Recognition of a Porphyromonas MmcQ-like protein by an antibody Fv

The surface that this antibody covered on the MmcQ-like protein of Porphyromonas was made of strands and neighbouring loops. One loop carried a phenylalanine among prolines and a glycine, while the strands offered both hydrophobic and charged side chains. All structures and changes in binding described here came from computer prediction, and none was measured at the bench.

Target sequence: MNGISQIDELCRQLPYCEADAPFGPEVVTYRLSRRIFALLWLEHDPGMVSLKVNPDLIEPLLDRHSDLQPAFHLNKKHWIQLELPTSESEEWIARLLRHSYAQVWRKLPKVQQRLLPLGIEIYNQAQNEQDLL

Starting antibody: VH: QITLKESGPTLVKPTQTLTLTCTVSGFSLDDYIINWIRQPPGKALEWLGVIILPDLIFYNAAFMSRLTITKDNSKNQVVLTMNNMDPVDTATYYCARPDDSIKRNYFAYWGQGTLVTVSS VL: DIQMTQSPSSLSASVGDRVTITCKASQDIRDWLAWYQQKPGKAPKLLIYDATSRFTGVPDRFSGSGYGTDFTFTISSLQPEDIATYFCQQLSFKSTTFGQGTKLEIK

Numbering runs sequentially along each chain. Antibody residues are marked heavy or light, and all others belong to the target.

In the starting model, heavy I33, heavy I52, heavy F58 and light L91 gathered around target F23. Heavy N105 and light F93 formed main-chain hydrogen bonds to the same loop, and light W32 lay against it. Elsewhere, heavy L56 touched target I36, L74 and W79, and heavy D55 paired with target K52.

With light W32->N in place, the binder was predicted to fall far short of the starting design. The tryptophan, in CDR-L1, had covered target A21, G24 and P25, whereas the asparagine variant could not be placed reliably. A small polar amide was probably a poor substitute for a ring lying on glycine and proline.

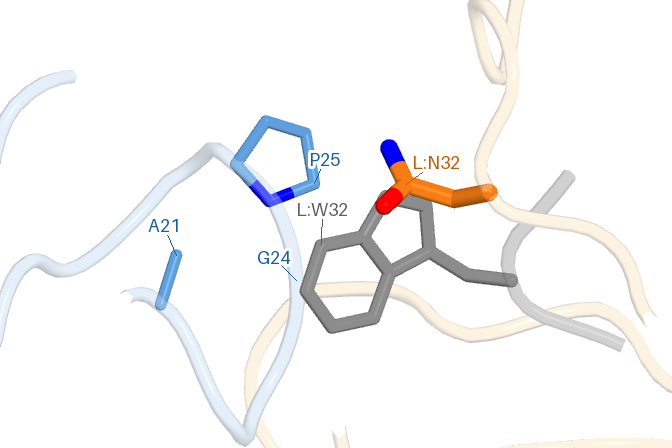
Light W32->N beside target A21, G24 and P25, with the old side chain gray, the new one orange and target residues blue. Only one of the repeated predictions is pictured each time, with dashes for its possible hydrogen bonds; a bond that most other predictions lack is treated as absent in the text.

The modelled grip of the heavy N105->M variant was much looser than that of the start. This CDR-H3 asparagine had bonded to target P22, backbone to backbone, and with methionine the binding geometry became uncertain. Methionine has the same backbone groups, so that bond alone did not explain the loss.

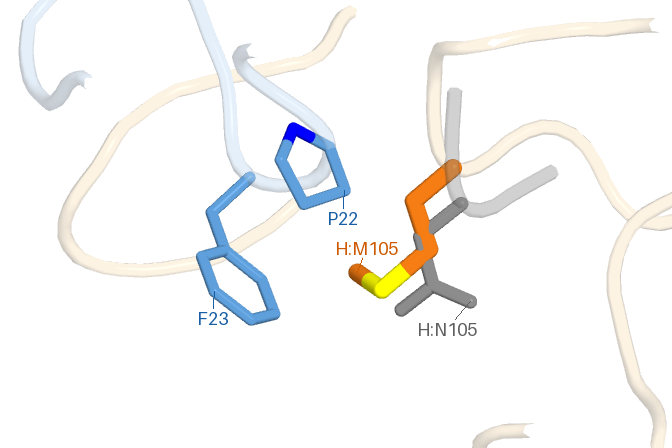
Heavy N105->M beside target P22 and F23.

The sequence containing light F93->H was predicted to bind more loosely than the start. Besides its main-chain bond to target F23, the CDR-L3 phenylalanine had rested on target E26 and W41. The histidine design gave no dependable arrangement, leaving the cause open.

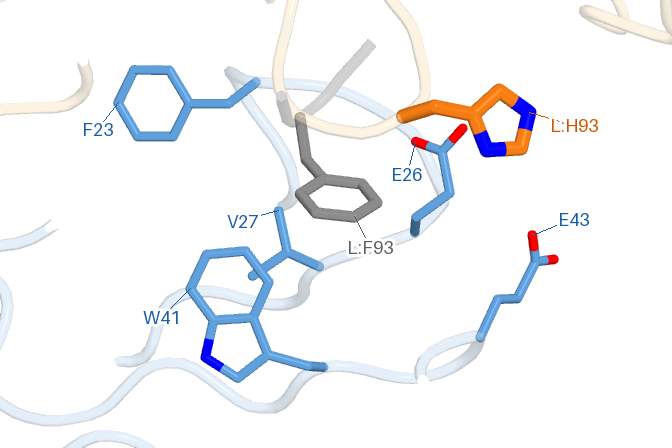
Light F93->H, laid onto the earlier design's pose, with target F23, E26, V27, W41 and E43.

With light W32->F in place, the binder was expected to outbind the start, and it became the best design so far. Phenylalanine kept the contacts with target A21, G24 and P25, and light S92 gained a hydrogen bond to target E26. The smaller ring may have covered the loop while letting CDR-L3 settle against it.

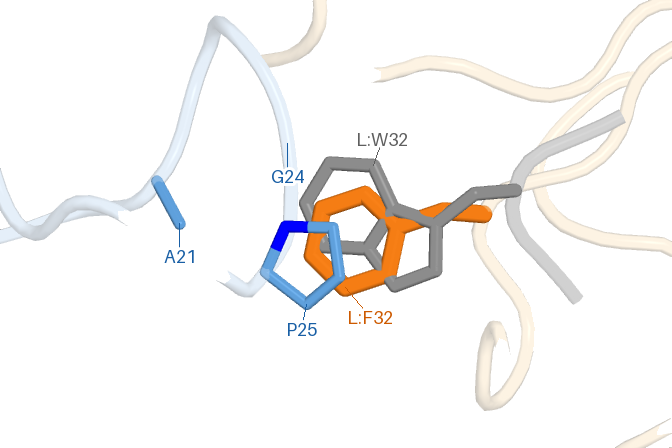
Light W32->F beside target A21, G24 and P25.

The computed grip of the heavy D55->E variant was about that of the best design so far, and aspartate was retained. The longer CDR-H2 side chain kept the salt bridge to target K52 and gained a main-chain bond to N75, but left H78 and W79. Light L91 reached target G24, while heavy L56 and heavy F58 lost some hydrophobic contact. The gains and losses apparently cancelled.

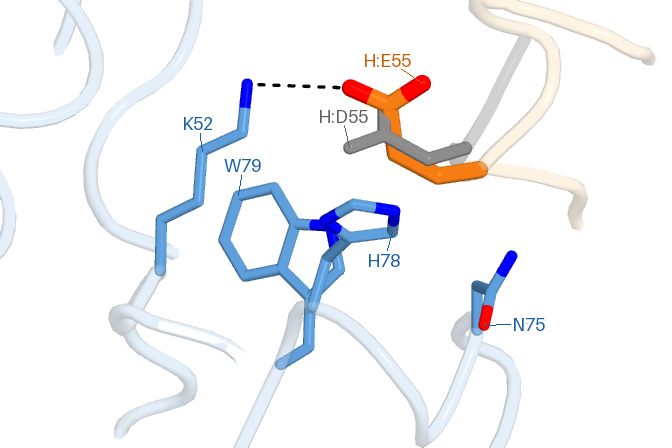
Heavy D55->E among target K52, N75, H78 and W79.

The sequence containing light F32->Y bound with roughly unchanged predicted tightness and was not carried forward. Tyrosine still lay on target G24 and P25 and now hydrogen-bonded to the backbone of A21, but light S92 lost its bond to target E26. The site seemed to accommodate a hydroxyl without profiting from it.

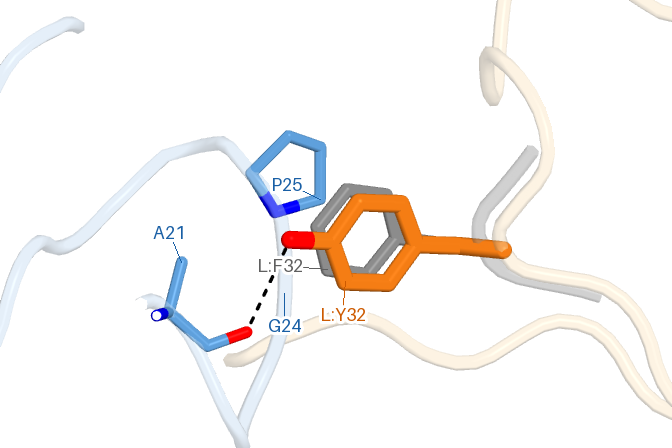
Light F32->Y beside target A21, G24 and P25.

With heavy I33->E in place, the binder was predicted to surpass the best design so far, and the change was kept. Glutamate in CDR-H1 touched target F23 as isoleucine had, presumably through its methylene groups. Heavy Y32 gained contact with target R34, and heavy D55 formed hydrogen bonds to target N75 and W79, although heavy L56 and heavy F58 gave up some packing. A negative charge may have suited the arginines on this face of the target.

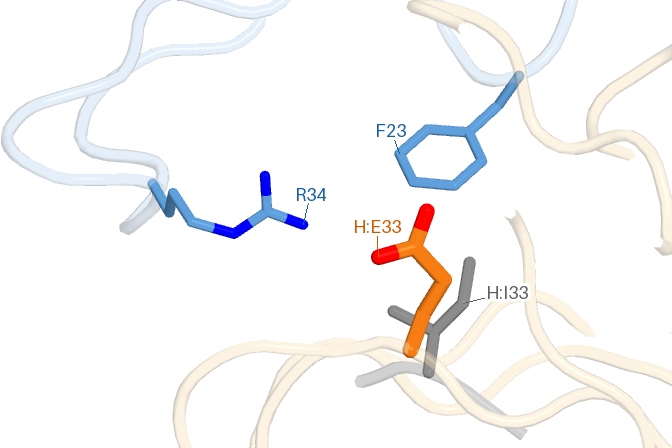
Heavy I33->E with target F23 and R34.

The modelled grip of the light S92->R variant loosened sharply. Serine had hydrogen-bonded to target E26, but arginine only grazed G24 and P25 and made no salt bridge. Light F32 lost target A21, and both the packing of light L91 and the main-chain bond of light F93 to target F23 disappeared. The bulky side chain probably displaced the light chain from the loop.

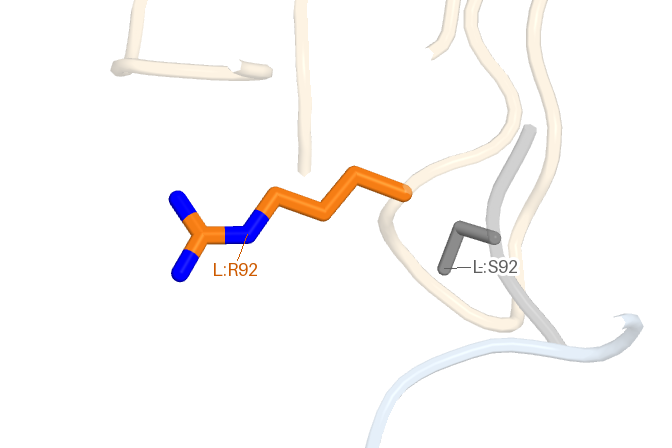
Light S92->R, with the earlier binder laid onto the new pose.

The sequence containing heavy D55->E, this time alongside heavy E33, was predicted to bind more loosely than the best design so far. Here aspartate had hydrogen-bonded to target N75 and W79 and touched H78. Glutamate exchanged all this for a salt bridge to target K52, and heavy Y32 lost target R34. A previously neutral change had become costly, perhaps because the shorter side chain was now better seated.

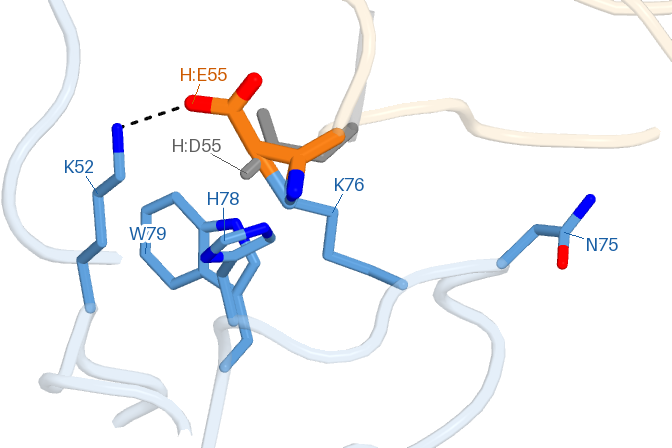
Heavy D55->E among target K52, N75, K76, H78 and W79.

With light F32->L in place, the binder was computed to trail the best design so far by a wide margin. Leucine retained target P25 but not A21 or G24. Light S92 lost target E26, light F93 lost its packing against target F23, and heavy R104 shifted from target P22 to the backbone of A21. Together with the other substitutions here, this suggested a need for a flat aromatic face, beyond simple hydrophobicity.

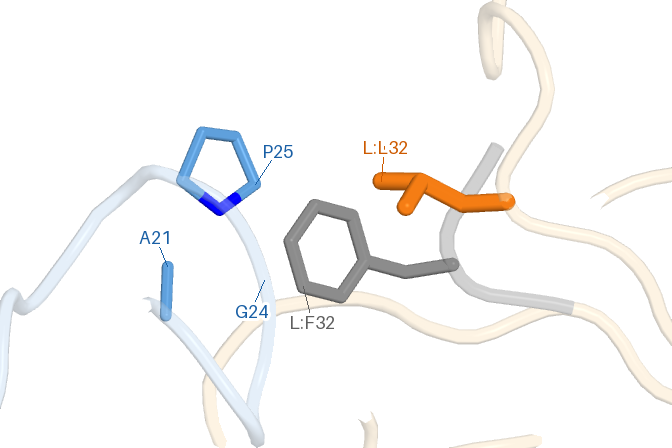
Light F32->L beside target A21, G24 and P25.

The predicted grip of the light F93->K variant neither tightened nor loosened appreciably, and phenylalanine stayed. Lysine gave up packing against target F23, E26, V27, W41 and H73 for a backbone hydrogen bond to E26 and a salt bridge with E43. Light K94 took over the main-chain bond to target F23, while heavy D55 traded several contacts for one with target L74. Charge pairing seemed to compensate for the missing ring.

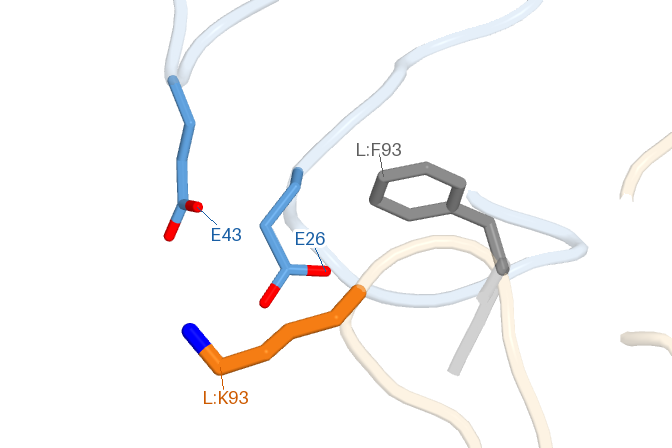
Light F93->K with target E26 and E43, the earlier binder laid onto the new pose.

The sequence containing heavy N105->Y was expected to bind far more loosely than the best design so far. Tyrosine preserved the bond to target P22 and the contact with F23, and even added a hydrogen bond to R31. However, heavy E33 lost target F23 and heavy R104 lost target P22. As with methionine, a larger side chain may have crowded its neighbours.

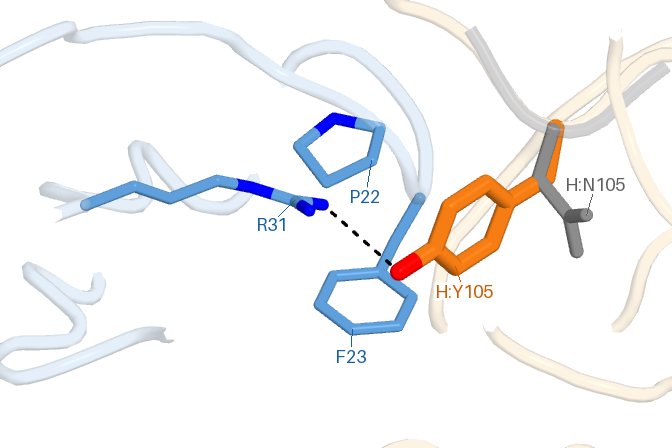
Heavy N105->Y with target P22, F23 and R31.

With heavy F58->H in place, the binder was predicted to underperform the best design so far. The CDR-H2 phenylalanine had touched target F23, W41 and H73, while histidine held no lasting contact. Heavy L56 also lost target I36, and light S92 its bond to target E26. The smaller, more polar ring was probably ill suited to this aromatic patch.

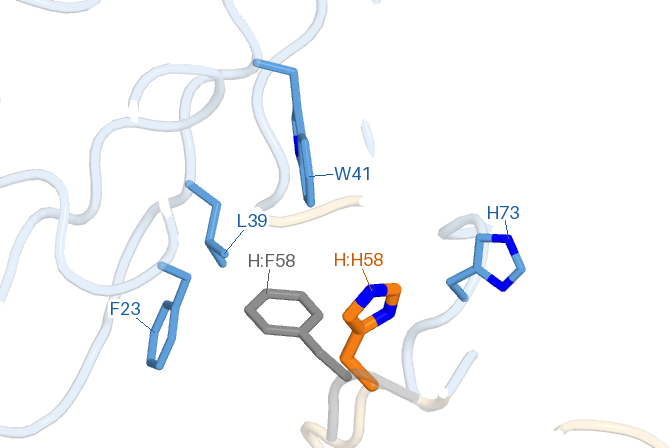
Heavy F58->H with target F23, L39, W41 and H73.

The modelled grip of the heavy L53->H variant tightened, making it the best design so far. Leucine at this CDR-H2 position had found no consistent partner, but histidine lay against target R35 and hydrogen-bonded to the backbone of I36. Heavy L56 regained target W79 and heavy F58 regained target L39 and L74, though heavy D55 and light F93 lost some contact. A ring able both to pack and to bond plausibly anchored the loop to the strand.

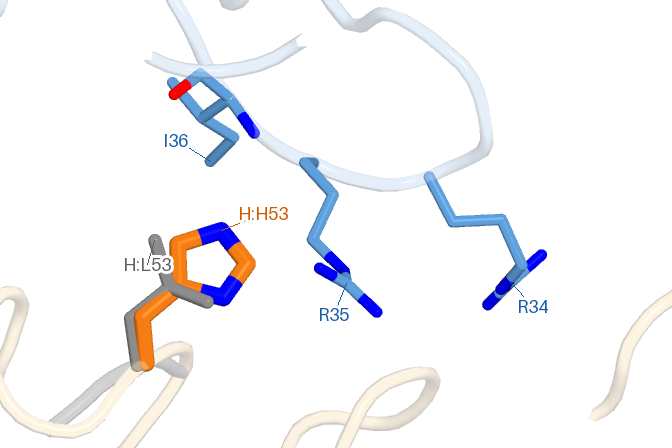
Heavy L53->H beside target R34, R35 and I36.

The sequence containing light S92->N was predicted to bind more tightly still, and the change was kept. By then serine only brushed target F23, G24 and E26, and asparagine did the same, so local contacts did not explain the gain. Elsewhere, heavy D31 formed a salt bridge with target R35, heavy L56 reached target L39 and light F93 regained its packing against target F23. Heavy M64 lost target H73, and light F93 a backbone bond to target E26.

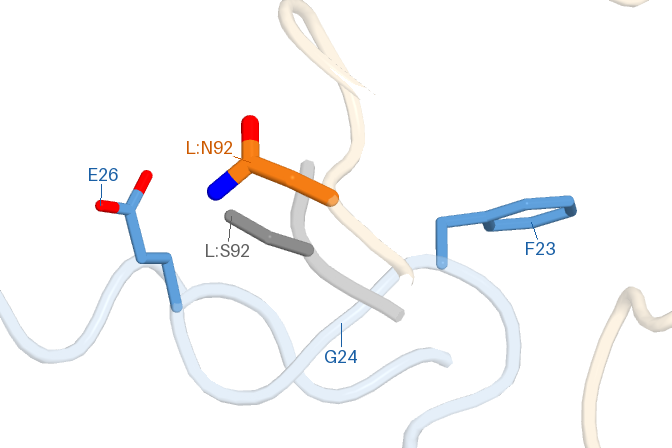
Light S92->N beside target F23, G24 and E26.

The best design overall combined heavy I33->E/L53->H with light W32->F/S92->N. It was predicted to bind far better than the start, and its interface was modelled with confidence.

Final antibody: VH: QITLKESGPTLVKPTQTLTLTCTVSGFSLDDYEINWIRQPPGKALEWLGVIIHPDLIFYNAAFMSRLTITKDNSKNQVVLTMNNMDPVDTATYYCARPDDSIKRNYFAYWGQGTLVTVSS VL: DIQMTQSPSSLSASVGDRVTITCKASQDIRDFLAWYQQKPGKAPKLLIYDATSRFTGVPDRFSGSGYGTDFTFTISSLQPEDIATYFCQQLNFKSTTFGQGTKLEIK

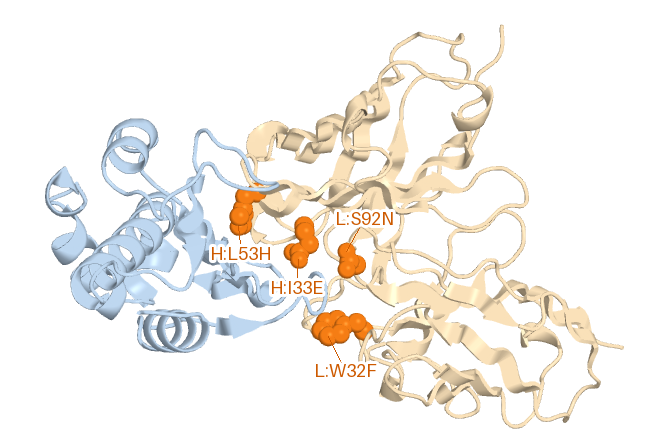
The final complex, with the target pale blue, the binder pale orange and side chains that differ from the start as orange spheres.

The predictions favored a binder that enclosed target F23 and held its loop by the backbone. Heavy V50, heavy I52, heavy F58 and light L91 supplied nonpolar walls, and heavy N105 and light F93 the main-chain bonds. Light 32 called for an aromatic ring, preferably phenylalanine or tyrosine. Compact asparagine did best at heavy 105 and light 92, and light 93 accepted lysine as well as phenylalanine.

Around that core, the predictions favored acidic side chains facing the target's basic ones: in the final model, heavy E33, heavy D100, heavy D31 and heavy D55 paired with target R31, R34, R35 and K52, respectively. Histidine at heavy 53 engaged the strand backbone, and heavy L56 covered the adjoining hydrophobic patch. The changes to avoid were non-aromatic residues at light 32, bulky ones at heavy 105 or light 92, histidine at heavy 58 or light 93, and a longer acid at heavy 55 once heavy E33 was present.